Q: The target is a bacterial YdhG-like domain-containing protein: MNANPDSVVEQVFTSYPVGIREPLLELRALIIEVAAATEGVGPLTETLKWGQPSYLTEQSKSGTTVRIDQFDEGHVAVLVNCQTTLIETARIAFPDLTYSKSRAIVLPTSDELPRDELGLFIAMALTYKLRK

The starting binder is a nanobody, numbered sequentially along its chain: DVQLQASGGGSVQAGGSLRLSCVASQNMKDIPFMGWYRQVPGSQRERVALIGRGLVLQAGSVEGRFTISRDNAKNSIYLQMNNLKPEDSAVYYCRAIYGRTYWGQGTQVTVSS

A: Every structure and outcome here is computed, not measured, with each effect inferred by comparing predicted interfaces.

Q: Would P32V in the binder's CDR1, together with I97N in CDR3, be a step backward?

A: Yes, predicted binding worsens sharply. In the starting binder, P32 rests against target T89, M124 and R131, and I97 against target I92 and A93. The variant has no reliable placement on the target. Putting a polar amide against a nonpolar patch may be costly, as may losing proline's rigidity, but the effects cannot be separated.

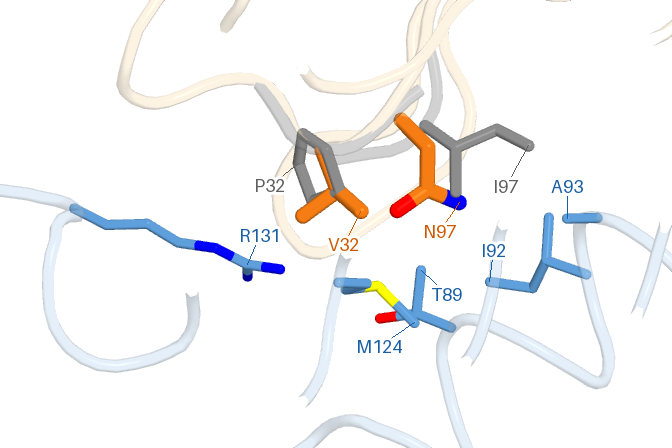
P32V and I97N are overlaid on the earlier pose near target T89, I92, A93, M124 and R131, with old side chains gray, new ones orange and target residues blue. Dashes in these pictures mark polar contacts in a single prediction; the text goes by what most predictions agree on, which may be fewer bonds.

Q: In which direction does K29D, in CDR1, push binding?

A: Strongly upward in the prediction, making this the current lead. The lysine lies against target K132, whereas the aspartate only grazes target L130 and R131, and binder D30 gains packing against K132. Swapping a positive charge for a negative one probably suits this basic end of the target, although no salt bridge appears.

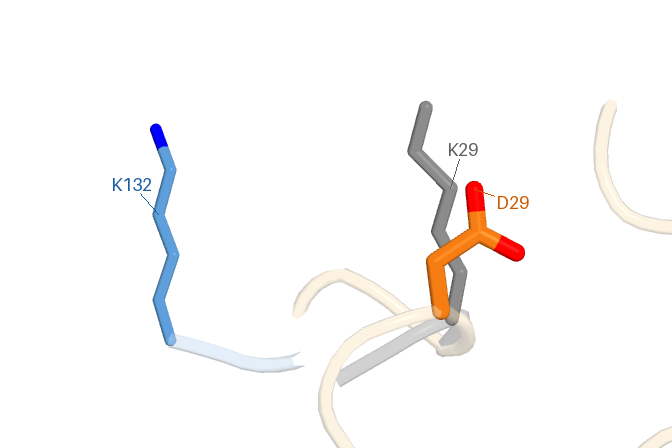
K29D is shown with target K132.

Q: Does I31F, also in CDR1, undermine what the current lead does well?

A: Yes, it is predicted to undermine it badly. The isoleucine just brushes target R131, and the phenylalanine finds no lasting contact. Binder G99 gains a backbone hydrogen bond to target T89, but binder D30 loses its bond to the target's K132 backbone, and binder P32 and R53 leave target T89 and L130, respectively. The larger ring may distort the loop.

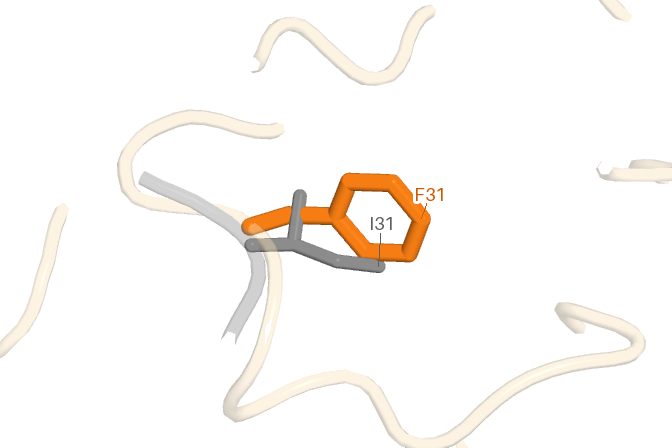
I31F is shown with no target residue near enough to draw.

Q: Would L57M in CDR2, with I97Y in CDR3, set the binder back?

A: Yes, expected binding is much worse. Binder L57 lies against target D116, E117 and L120, and binder I97 against target I92 and A93. With a flexible methionine and a bulky tyrosine in their places, no dependable pose emerges, so neither mutation can be singled out.

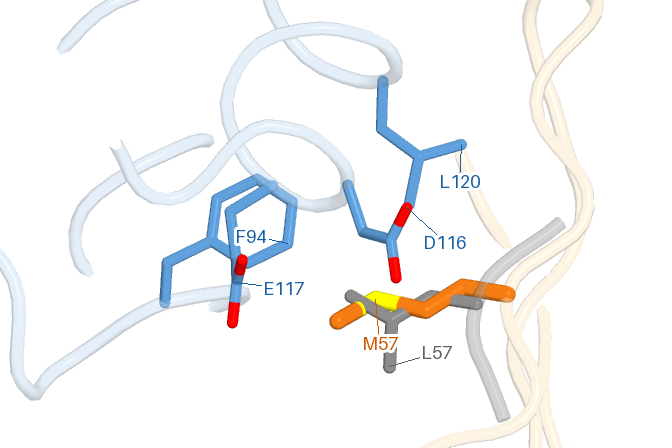
L57M is overlaid on the earlier pose beside target F94, D116, E117 and L120.

Q: Which way does G52V, in CDR2, move binding?

A: Steeply downward, as modelled. The glycine lightly touches target L120. Valine reaches target M124, but the binder shifts: its P32 leaves target T89 and M124, and its D30 loses the hydrogen bond to target K132. There may be too little room for a branched side chain.

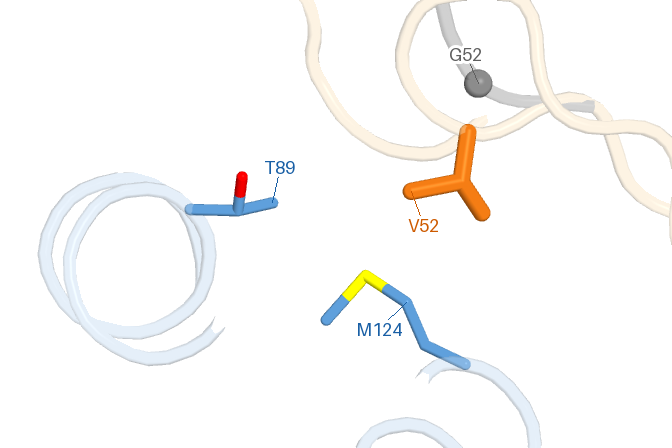
G52V is shown near target T89 and M124, with the old binder overlaid on the new pose.

Q: Does pairing P32A with G52A weaken the current lead?

A: Yes, predicted binding weakens greatly. Binder A32 keeps proline's contact with target M124 but not with T89 or R131. Binder A52 only skims target L120, as glycine does, and the binder's framework R47 loses a hydrogen bond to the target's A93 backbone. Reduced packing at 32 is a plausible cause, though either mutation could be responsible.

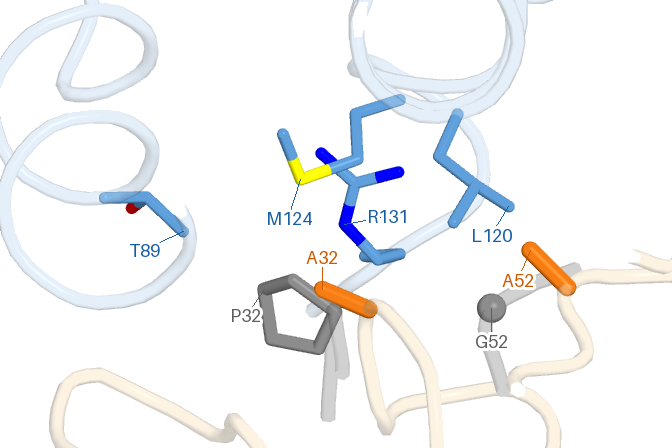
P32A and G52A are shown with target T89, L120, M124 and R131.

Q: Would P32D, with G54N in CDR2, be a step backward?

A: No, a predicted step forward, and both join K29D in the current lead. Binder D32 retains proline's packing against target T89, M124 and R131 and adds a salt bridge to R131. Binder N54 rests against target T38 and hydrogen-bonds to it, where glycine has no stable contact.

Elsewhere, binder R53 trades packing on target T127 and L130 for a hydrogen bond to T127 and contact with R131. Binder R47 exchanges its bond to target A93 for packing on E117. Each mutation finds a suitable polar partner, so neither takes sole credit.

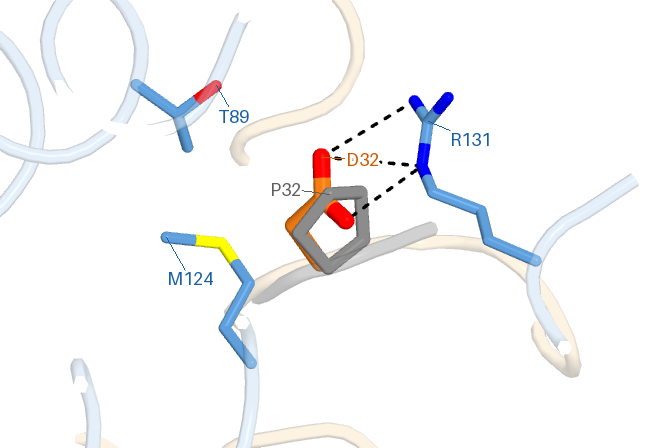
P32D is shown with target T89, M124 and R131.

Q: In which direction does L57N push binding?

A: Upward, by prediction, and it is carried forward into the current lead. The leucine by now sits against target V34 and G119. Asparagine keeps both and adds target L120, while binder R47 stops packing on target E117. The amide gains no hydrogen bond, so the benefit may come from shape more than polarity.

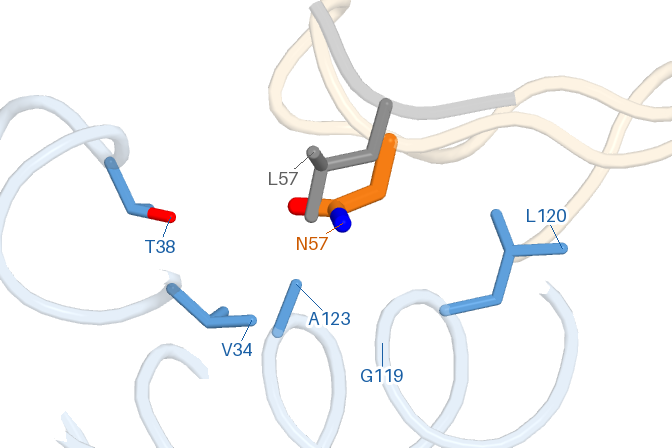
L57N is shown with target V34, T38, G119, L120 and A123.

Q: Does N57A undercut the current lead?

A: Yes, computed binding is weaker. Alanine gives up the packing on target V34 and G119 and scarcely reaches L120. Binder R47, V56 and Q58 pick up target E117, A123 and D116, respectively, but binder D30 and D32 lose packing on target R131, and binder R53 loses a hydrogen bond to target T127. A methyl group seems too small to fill this site.

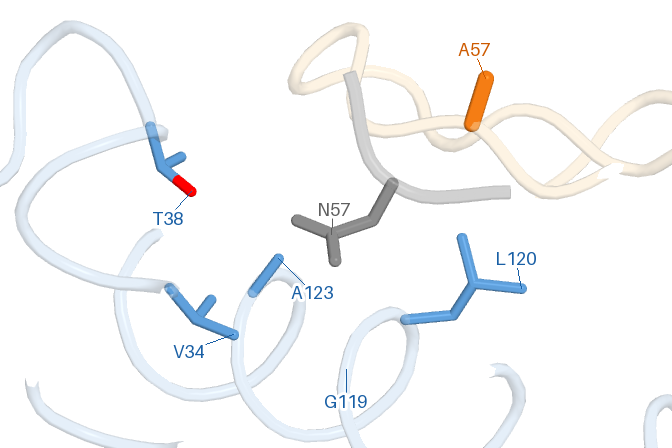
N57A is shown with target V34, T38, G119, L120 and A123.

Q: Would Q58Y, in CDR2, be a setback?

A: Yes, a large predicted one. The glutamine makes only glancing contact with target D116 and L120, yet the tyrosine variant cannot be placed with confidence. The ring may be too bulky, but there are no trustworthy new contacts to confirm that.

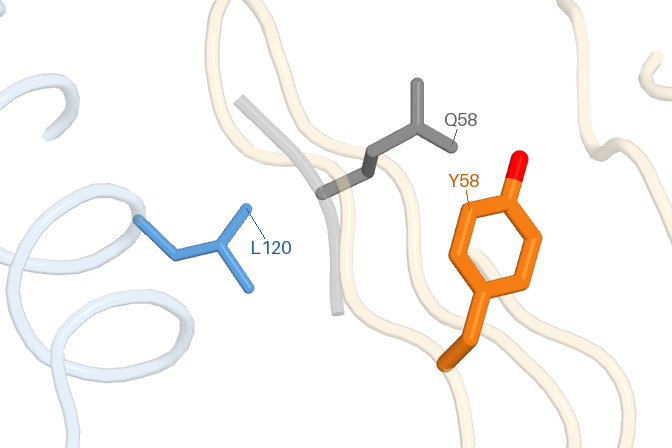
Q58Y is overlaid on the earlier pose beside target L120.

Q: Where do R53G in CDR2 and Y98A in CDR3 together take binding?

A: Far downward, according to the prediction. Binder R53 hydrogen-bonds to the side chain and backbone of target T127. Both it and binder Y98 lie against target R131, despite the arginines' like charges. Stripping both side chains leaves no convincing pose, and how much each loss matters is unresolved.

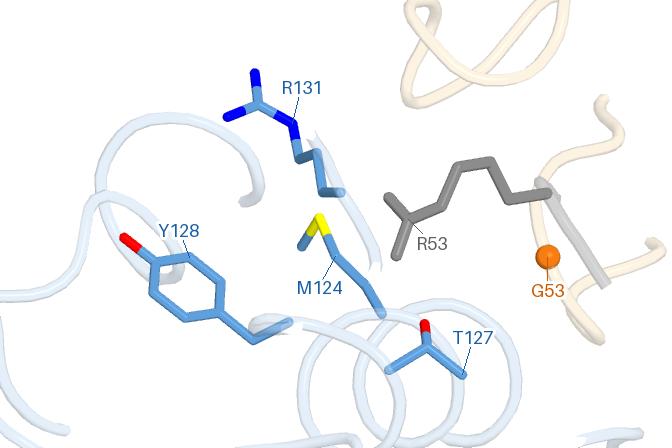
R53G is overlaid on the earlier pose near target M124, T127, Y128 and R131.

Q: Does N54S undermine the current lead's hold on the target?

A: Yes, the modelled hold loosens. Asparagine packs against target T38 and hydrogen-bonds to it, while serine hardly touches it. Binder N57 takes over bonding to T38 and moves from target G119 to A123, and binder V56 meets target A37. However, binder D30 and D32 lose packing on target R131. Serine is polar too, but apparently too short to preserve the arrangement.

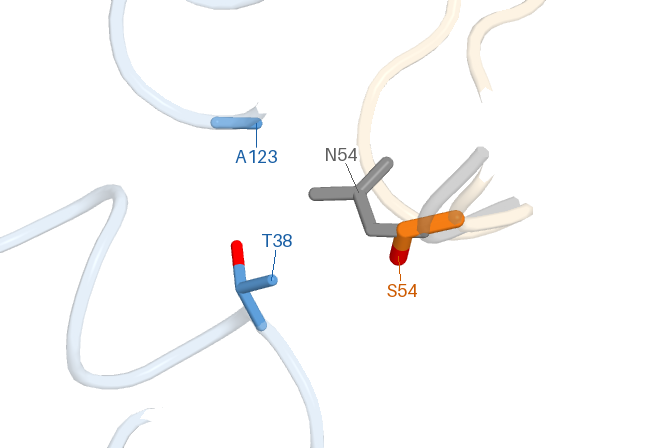
N54S is shown with target T38 and A123.

Q: Would I97L be a step backward for this binder?

A: Yes, predicted binding falls a long way. Leucine touches target I92 and A93 just as isoleucine does, but the pose moves. Binder R47 gains packing on target D116 and E117 and a salt bridge to D116, while binder D30 loses packing on target R131 and K132, and binder D32 on target T89. Isoleucine's particular branching may help seat the whole binder.

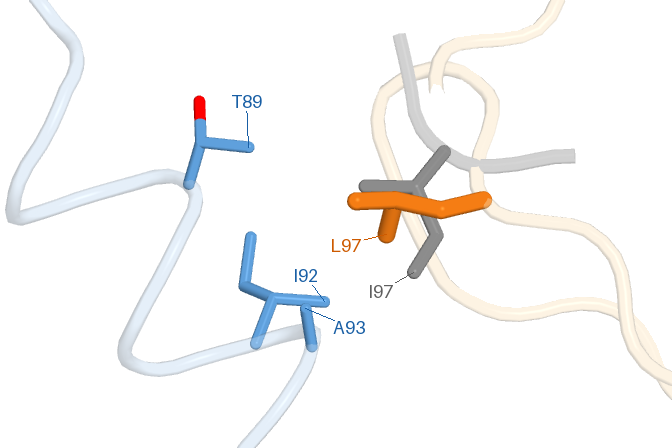
I97L is shown with target T89, I92 and A93.

Q: In which direction do D30S in CDR1 and I97Y push binding?

A: Sharply downward, as computed. Binder D30 lies against target R131 and K132 and bonds to the K132 backbone, whereas serine holds no steady contact. Binder Y97 hydrogen-bonds to target E88 and covers T89 and I92 instead of I92 and A93. Binder F33, R47 and L50 gain contacts nearby, but binder D32 loses its packing on target T89, M124 and R131. Either mutation could be dislodging CDR1.

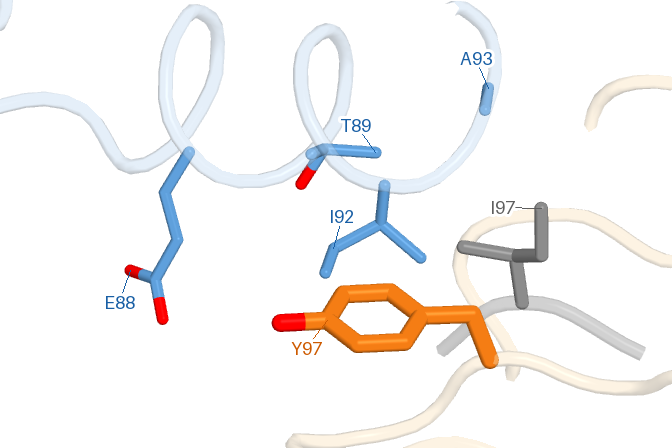
I97Y is shown with target E88, T89, I92 and A93.

Q: Does R53Y erode what the current lead does well?

A: Yes, and the predicted damage is large. Tyrosine leans on target T127 without arginine's hydrogen bonds or its contact with target R131. Binder N54 switches its hydrogen bond from target T38 to E39, binder L55 gains target A123, and binder D30 and D32 lose packing on R131. Arginine's reach and bonding seem to outweigh any repulsion from the nearby positive charge.

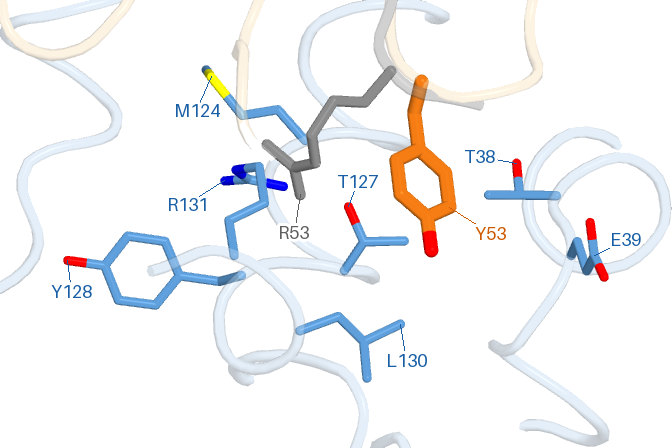
R53Y is shown with target T38, E39, M124, T127, Y128, L130 and R131.

Q: Would Q58N be a step backward?

A: No, predicted binding more or less stands still, and the current lead keeps Q58. Both amides only brush target D116 and L120, which may be why shortening the side chain matters so little.

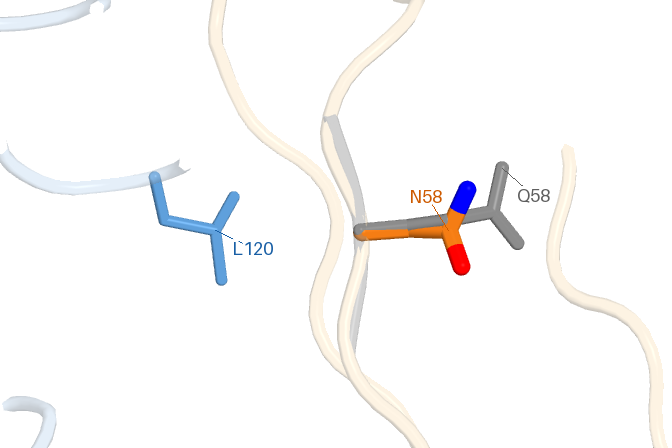
Q58N is shown with target L120.

Q: Which way does L50F, in CDR2, send binding?

A: Far downward in the prediction. Leucine sits against target F94 and L120, and phenylalanine extends that to target D116 and E117. Binder R47 also gains contact with target F94 and a hydrogen bond to the A93 backbone. Yet binder D30 and D32 lose packing on target R131, and D32 on target T89. The ring appears to gain local contact at CDR1's expense.

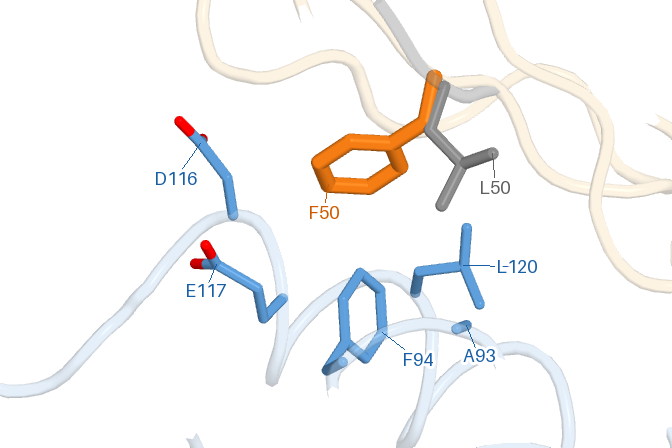
L50F is shown with target A93, F94, D116, E117 and L120.

Q: Which design comes out best overall?

A: The one carrying K29D, P32D, G54N and L57N, which has a confidently modelled interface and is predicted to bind far better than the start: DVQLQASGGGSVQAGGSLRLSCVASQNMDDIDFMGWYRQVPGSQRERVALIGRNLVNQAGSVEGRFTISRDNAKNSIYLQMNNLKPEDSAVYYCRAIYGRTYWGQGTQVTVSS

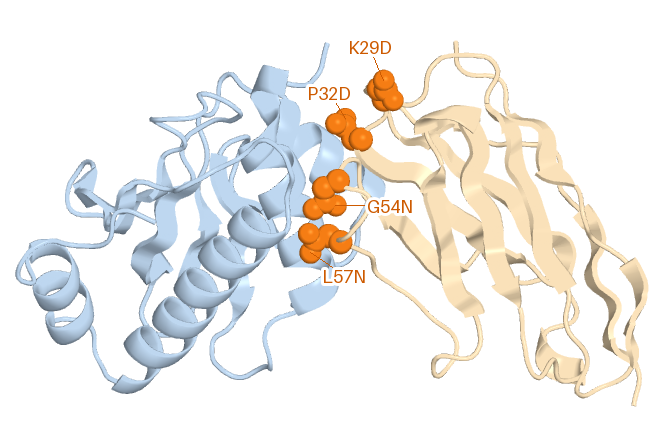
The final complex shows the target in pale blue and the binder in pale orange, with side chains changed from the start as orange spheres.

Q: What does this target want from a binder?

A: The predictions favor an acidic CDR1 facing target R131 and K132. Aspartate at binder position 29 has the clearest support, while D30 supplies a hydrogen bond to the target's backbone and D32 a salt bridge.

On the mostly nonpolar surface formed by target T89, I92, A93, F94, L120 and M124, they favor closely fitted hydrophobic side chains: leucine at binder position 50 and isoleucine at 97, alongside the untested F33. In CDR2, they favor arginine at 53 to bond with target T127, asparagine at 54 to reach target T38, and asparagine at 57 to fit against target V34, G119 and L120. Binder R47 adds a salt bridge to target E117, binder R95 bonds to the target's I92 backbone, and binder Y98 lies against target R131, though none is varied alone.

The predictions argue against extra bulk at binder positions 31, 50, 52 and 58, against trimming the asparagines at 54 and 57, and against even a conservative swap to leucine at 97. Above all, they disfavor new contacts that cost CDR1 its fit against the target's basic end.